The target was an archaeal HEPN domain-containing protein.

Target sequence: MMSTHLEYAKNLIDKAENFLSKSEEELKRALPSCSNIIANCQTTIELSAKAVFKIMGLEFPKEHQLLFERGEKGEKVKKAAKELLSKEFPKYFAYREELPRLIFLTYFWHRFYTIAKYGIDELNIPPDKLFKKEDAELAIKHARVCINIANNLLINKMGEERR

Starting minibinder sequence: MSKKEKKLAKELVELLVELFDFLDSGGDDIDKFRKLFKKLIEITEKLNPESAQYIIINARDLRKR

Backbone model:
């Protein structure tokens, strides 16, 4: 039986899979919305990262998009990253060395969520003028990596708890 | 980390700050956005796990003031 925090994390990963599946389907269309793909992949990555934190008993920072921000908010994000990276992970977890990249990709793609969804409203610049197919393909690649990390961690933590 | 990897990490952080400052100041130059974003993607794809951790831990020290 899975503990309640692992059940919550599994729910986050399941939602992330849905967003990634929508992105992959959209990419196959004749005229895909590359900006919608990027927004959905950002959500996939954020859910995957939140799941990783939850699995390890940590709180995902609400201000995670502020890694490079000066001041207290940036320090909170850096502290949360350090806490995760200092945890003792399951022996057979395959992606321990990829966790810094997961954290970076979470911050990287989050800064583009609003403009991927709405463009630059004040200037009437639509989001599809800002993002191209190559960007969408990369976002999907990154999102898949992040889901794989979260899923592998969940499986290994579940195995650890059953013992 | 190699000297090359630290240089890439610093370059990435500087480009991120430049792009976000551009957007925050009411950036209306789509070509500039595309140029900065493409450079960011190129460098991001070159990062290995050690470089990503270095950026996360040293982000403030890597920024120009």
């Amino acid at each position: 039986m899975m503990s309640t925090h692992l059940e919550y994390a599994k729910n986050l990963i399941d939602k992330a899979e849905n967003f990634l599946s929508k992105s992959e389907e959209e990419l196959k269309r004749a005229l895909p919305s590359c900006s919608n793909i990027i927004a959905n992949c950002q959500t996939t990555i954020e859910l995957s990262a939140k799941a990783v934190f939850k699995i390890m008993g940590l709180e995902f920072p609400k201000e995670h998009q502020l890694l490079f921000e000066r001041g207290e908010k940036g320090e909170k994000v850096k502290k949360a990253a350090k806490e995760l990276l200092s945890k003792e992970f399951p022996k057979y977890f395959a992606y321990r060395e990829e966790l810094p990249r997961l954290i970076f990709l979470t911050y990287f793609w989050h800064r583009f969520y609003t403009i991927a969804k709405y463009g630059i409203d004040e200037l009437n610049i639509p989001p599809d003028k800002l993002f191209k197919k190559e960007d969408a393909e990369l976002a999907i690649k990154h999102a898949r990596v992040c889901i794989n990390i979260a899923n592998n961690l969940l499986i290994n933590k579940m195995g650890e708890e059953r013992r | 980390m190699s000297k090359k990897e630290k240089k890439l990490a610093k370059e990435l952080v500087e480009l991120l700050v430049e792009l976000f400052d551009f957007l925050d100041s009411g950036g209306d130059d789509i070509d500039k956005f595309r140029k900065l974003f493409k450079k960011l993607i190129e460098i991001t794809e070159k990062l290995n796990p050690e470089s990503a951790q270095y950026i996360i831990i040293n982000a403030r020290d890597l920024r120009k003031r």

All structures and effects on binding were computational predictions, not measurements.

The binder change Phe20→Trp, in helix 1, was predicted to impair binding relative to the starting design, which remained the template. Phenylalanine lay against target Arg111 and Phe112, whereas tryptophan kept Arg111 but exchanged Phe112 for Phe68. The larger ring probably fitted less well beside Phe112.

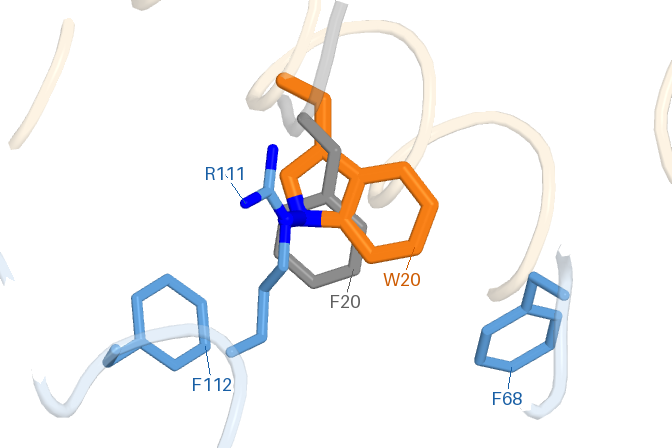
Binder Phe20→Trp, with the old side chain in gray, the new one in orange and target Phe68, Arg111 and Phe112 in blue. In every panel, a dashed line is a polar contact in that particular model; the description keeps to bonds found in a majority of the models.

In helix 3, Ala59→Lys was predicted to impair binding and was discarded. Alanine rested on target Phe68, and lysine reached Leu67 as well. Placing a charge beside these nonpolar residues may have cost more than the added contact returned.

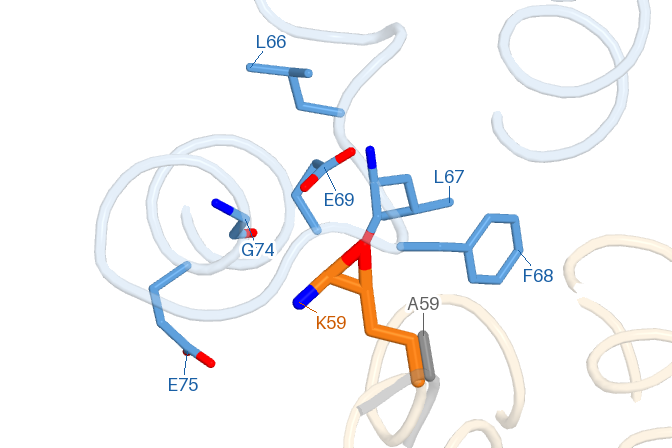
Binder Ala59→Lys with target Leu67, Phe68 and their neighbors.

Predicted binding improved with the loop change Gly27→Ser, and this candidate became the template. Glycine only grazed target Ile120 and Leu123, and serine only Leu123, so the contacts did not explain the gain. Serine may have restricted the loop's flexibility.

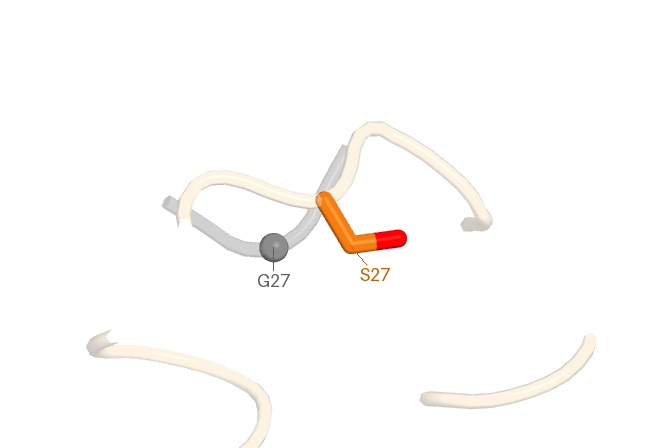
Binder Gly27→Ser, with no target residue close enough to be drawn.

Leu47→Tyr, in the loop between helices 2 and 3, was predicted to impair binding severely and was rejected. Leucine sat against target Phe104, but tyrosine merely brushed Arg101. Binder Lys38 also lost its salt bridge to target Glu134, and binder Arg60 its contact with target Glu75. The bulkier, more polar ring apparently could not take leucine's place.

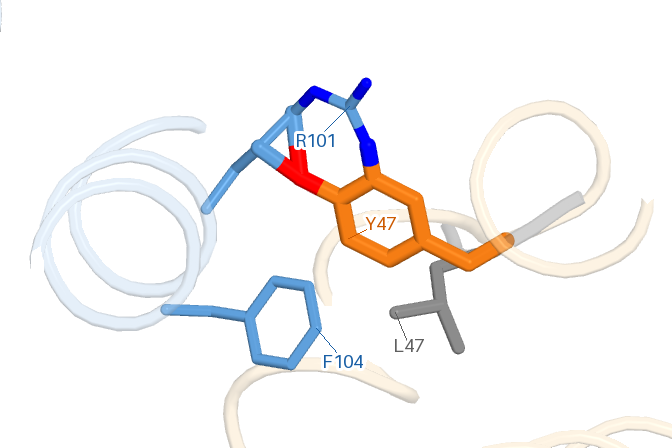
Binder Leu47→Tyr with target Arg101 and Phe104.

A candidate combining Ser27→Ile, Thr44→Trp and Ala59→Leu was predicted to impair binding and was set aside. Ile27 reached target Ile120 and Leu130, and Leu59 added target Leu67. In helix 2, Trp44 lay against target Arg101 and Phe104 but lacked threonine's backbone hydrogen bond to Arg101. Elsewhere, binder Leu23 and Phe33 gained target Phe112, while binder Val13, Leu23 and Ile30 lost target Phe68, Ile115 and Leu130, respectively. The added bulk may have shifted the binder, although no single change could be blamed.

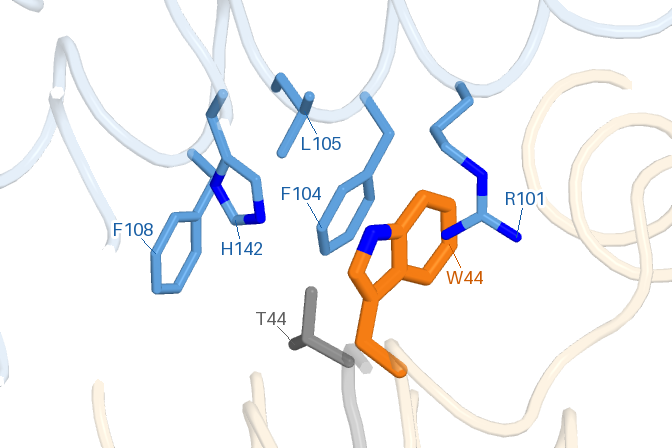
Binder Thr44→Trp with target Arg101, Phe104, Leu105, Phe108 and His142.

Together, Phe20→Tyr, Arg34→Met and Ala59→Gln were predicted to impair binding severely, and the template stood. The candidate could not be placed reliably on the target, so its contacts were unknown. In the template, Arg34 of helix 2 formed salt bridges with target Glu134 and Asp135, hydrogen-bonded to the Leu130 backbone and touched Lys132. Binder Phe20 met target Tyr107, Arg111 and Phe112, and binder Ala59 met target Phe68. Disturbing any of these sites could have contributed.

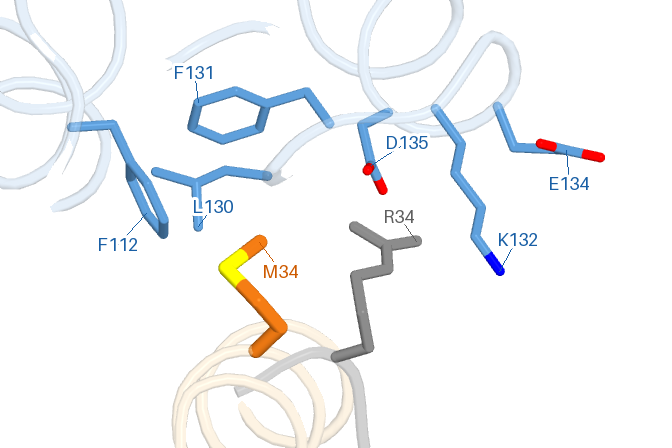
Binder Arg34→Met with target Leu130, Lys132, Glu134, Asp135 and nearby residues.

On its own, Arg34→Ile greatly impaired predicted binding and was not kept. Again, no dependable binding geometry emerged. A branched, nonpolar side chain could neither offset the charges of target Glu134 and Asp135 nor hydrogen-bond to the Leu130 backbone, which suggested that this site needed a polar, preferably positive, partner.

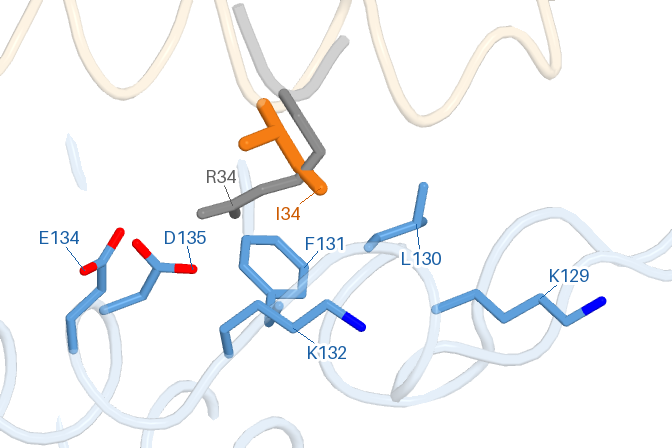
Binder Arg34→Ile, laid onto the template's pose, with target Leu130, Lys132, Glu134, Asp135 and their neighbors.

Ala52→Met, in helix 3, was predicted to improve binding and was carried forward. Methionine retained alanine's contacts with target Pro100 and Arg101 and extended to Phe104, while binder Pro49 also met Arg101. Fitting a flexible, nonpolar chain against the aromatic ring seemingly outweighed the losses: binder Leu16 left Phe104, and target Arg101 lost its backbone hydrogen bond with binder Thr44 and its salt bridge with binder Glu45.

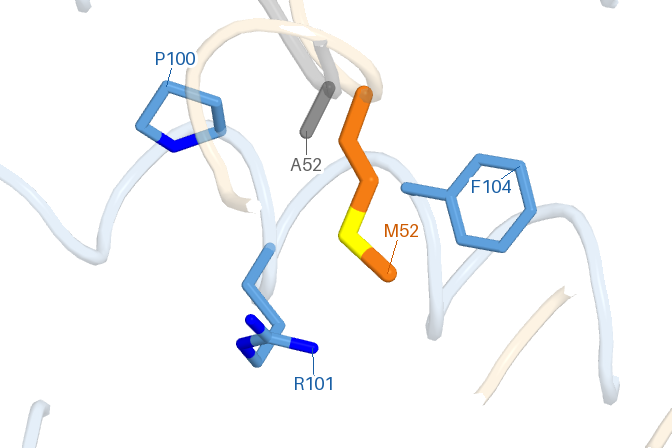
Binder Ala52→Met with target Pro100, Arg101 and Phe104.

With Glu14→His in helix 1, predicted binding improved, and the change entered the template. Neither residue made a persistent contact with the target, so the interface offered no direct explanation.

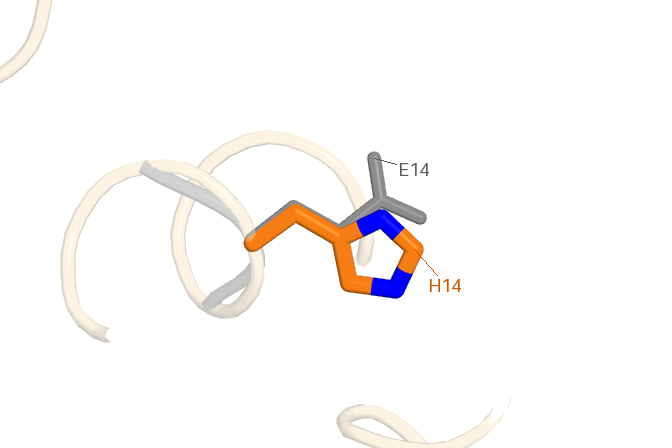
Binder Glu14→His, with no target residue near enough to be shown.

The combination of Leu12→Trp, Ile41→Leu and Ile57→Phe, one in each helix, was predicted to improve binding and became the template. Trp12 kept target Phe104 and added Phe108. Leu41 kept target Phe108, Trp109 and Leu138 and added Asp135, while Phe57 spread from target Lys78 and Lys82 onto Ala81 and Leu85 as well. Binder Leu47 also recovered its contact with target Phe104. Broader nonpolar packing plausibly compensated for a lost salt bridge between binder Asp24 and target Arg111, and for the approach of binder Arg60 to the similarly charged target Arg70. The individual contributions were not separated.

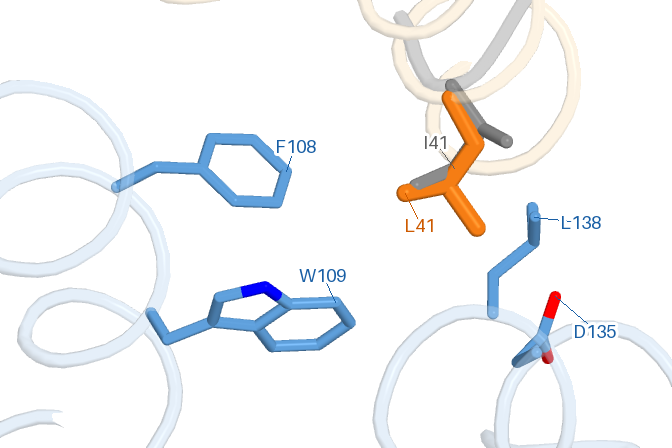
Binder Ile41→Leu with target Phe108, Trp109, Asp135 and Leu138.

Gln53→Ser, in helix 3, left predicted binding essentially unchanged and was not adopted. The shorter serine still touched target Pro100 but no longer Leu85, and binder Arg60 moved away from target Arg70. Lost packing and relieved repulsion may have cancelled.

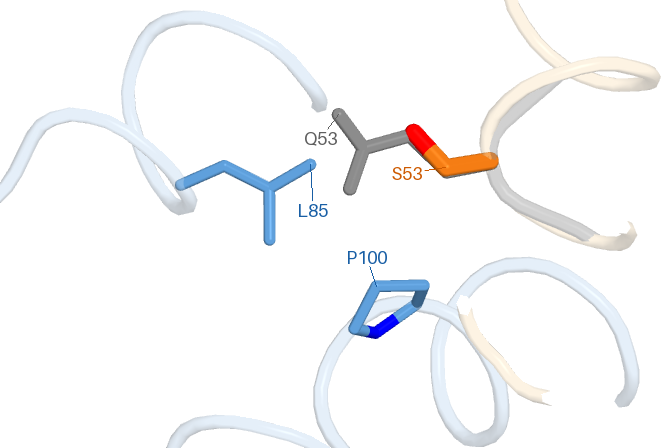
Binder Gln53→Ser with target Leu85 and Pro100.

Little effect on binding was predicted for Phe33→Asn in helix 2, and the template kept phenylalanine. The ring had covered target Leu130 and Phe131, whereas asparagine only skimmed Leu130. Binder Arg34 settled against Leu130 as binder Ile30 withdrew from it. Despite its position in the interface, the ring appeared dispensable.

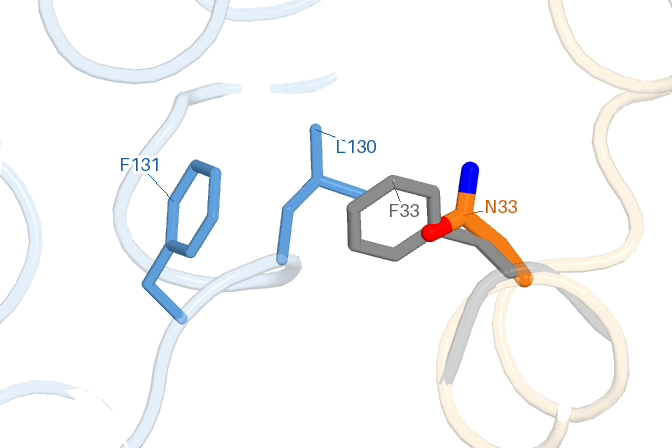
Binder Phe33→Asn with target Leu130 and Phe131.

Ile30→Val, also in helix 2, was predicted to be neutral and was not retained. Valine preserved the contacts with target Ile125 and Leu130 but lost Lys129, and a backbone hydrogen bond appeared between binder Leu47 and target Arg101. A smaller aliphatic residue seemed sufficient for this nonpolar patch.

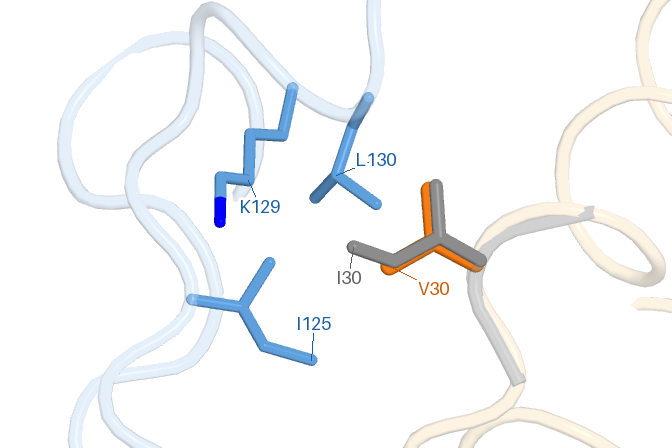
Binder Ile30→Val with target Ile125, Lys129 and Leu130.

The loop change Gly26→Asn made no appreciable difference to predicted binding, so glycine stayed. Asparagine turned a glancing contact with target Leu123 into a fuller one, but a polar amide probably had little to gain from a leucine surface.

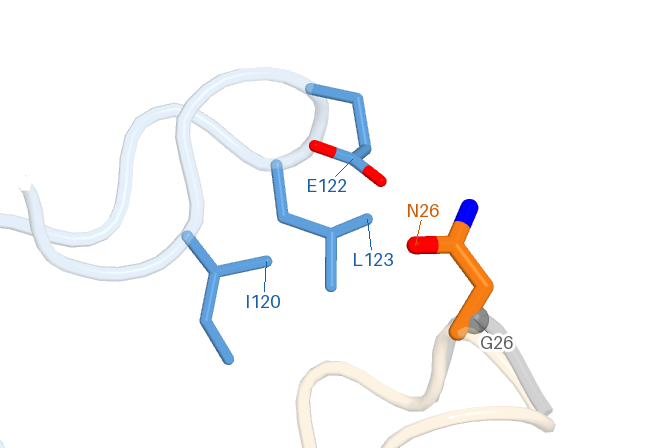
Binder Gly26→Asn with target Ile120, Glu122 and Leu123.

The Ala59→Ile candidate was predicted to bind about as well as the template and did not replace it. Like alanine, isoleucine rested on target Phe68, although binder Val13 lost its contact with that ring. Binder Arg60 parted from target Arg70, and binder Leu47 gained the backbone hydrogen bond to target Arg101. This tolerance suggested that lysine's earlier penalty came from its charge or length rather than from bulk alone, though the templates differed.

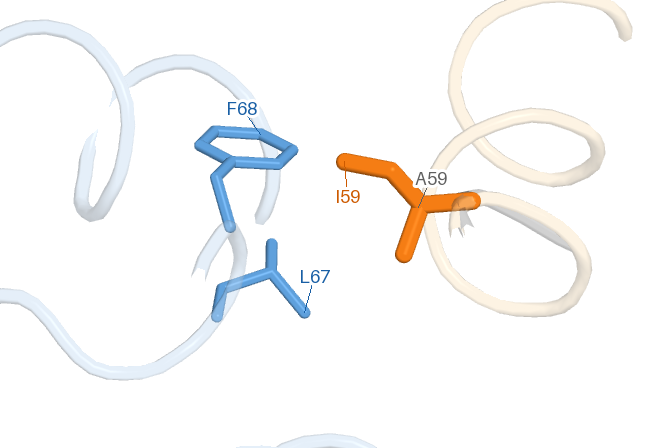
Binder Ala59→Ile with target Leu67 and Phe68.

Predicted binding held steady with Arg34→Lys, and arginine was retained. Lysine lay against target Leu130 without arginine's hydrogen bond, its contact with Lys132 or its salt bridges to Glu134 and Asp135. The backbone bond between binder Leu47 and target Arg101 appeared again. Arginine's specific bonds thus seemed unnecessary in this template. Set against the earlier isoleucine result, this suggested that a long, positive side chain near the acidic pair was enough.

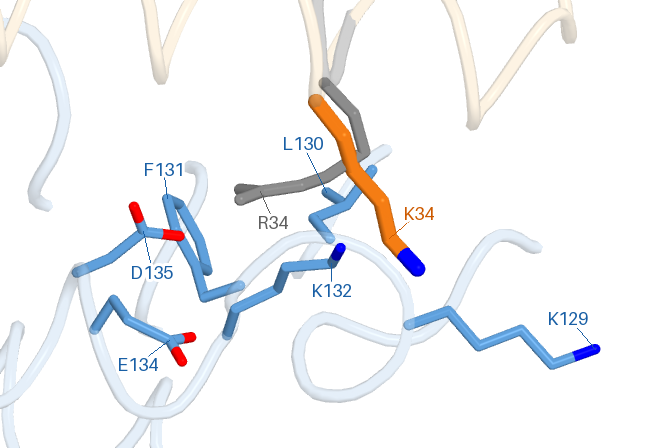
Binder Arg34→Lys with target Leu130, Lys132, Glu134, Asp135 and adjacent residues.

Leu47→Lys was predicted to impair binding and was dropped. Lysine made a backbone hydrogen bond to target Arg101, and binder Pro49 gained target Glu97, but leucine's contact with target Phe104 disappeared. Tyrosine had forfeited the same contact, which pointed to nonpolar packing against Phe104 as the likely role of this position.

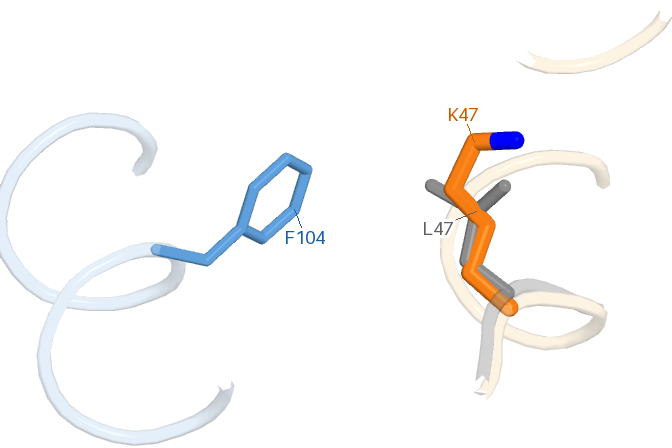
Binder Leu47→Lys with target Phe104.

Asp61→Glu, in helix 3, was predicted to leave binding much the same and was not taken up. Neither acidic side chain consistently reached the target. The backbone hydrogen bond between binder Leu47 and target Arg101 formed once more, without evident benefit.

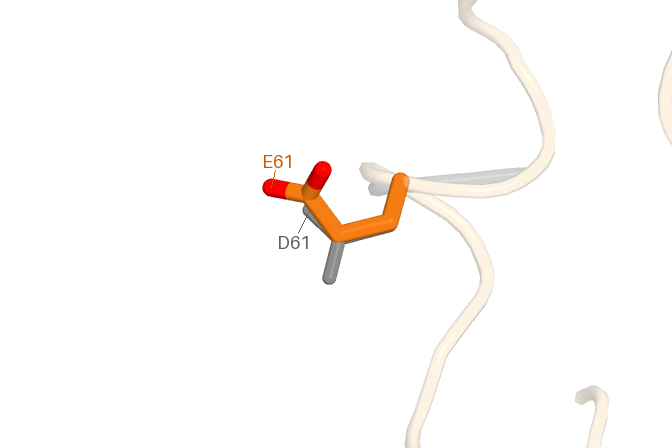
Binder Asp61→Glu, with no target residue close enough to be drawn.

The best design overall carried Leu12→Trp, Glu14→His, Gly27→Ser, Ile41→Leu, Ala52→Met and Ile57→Phe. It was predicted to bind far better than the starting design, and its interface was modelled with confidence.

Final minibinder sequence: MSKKEKKLAKEWVHLLVELFDFLDSGSDDIDKFRKLFKKLLEITEKLNPESMQYIIFNARDLRKR

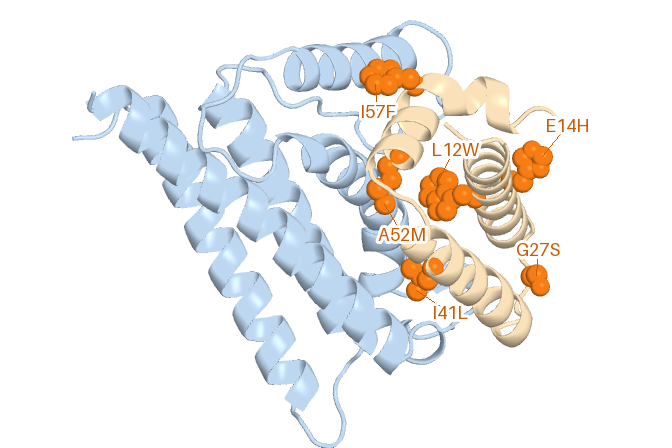
The whole final complex, with the target in pale blue, the binder in pale orange and the side chains that differ from the start as orange spheres.

Overall, the predictions favored nonpolar coverage of the target's aromatic residues. Binder Trp12, Leu47, Met52, Ile55 and Ile56 surrounded target Phe104, while binder Leu19, Phe20, Phe37, Leu40 and Leu41 covered the surface formed by target Phe108, Trp109 and Phe112. Single changes supported phenylalanine at binder position 20, leucine at 47 and methionine at 52. Trp12, Leu41 and Phe57, the last lying along the target helix from Lys78 to Leu85, were favored as a group. Binder Ser27 and His14 were also favored, for reasons the contacts did not reveal.

Among the polar positions, the predictions favored arginine or lysine at binder position 34, near target Glu134 and Asp135. Binder Glu45 paired with target Lys141 and His142 but was never varied. Alanine or isoleucine suited binder position 59 against target Phe68, and positions 26, 30, 33, 53 and 61 tolerated the changes tried. The predictions argued against isoleucine at 34, tyrosine or lysine at 47, tryptophan at 20 and lysine at 59, and they suggested that a larger side chain could add contacts without improving binding.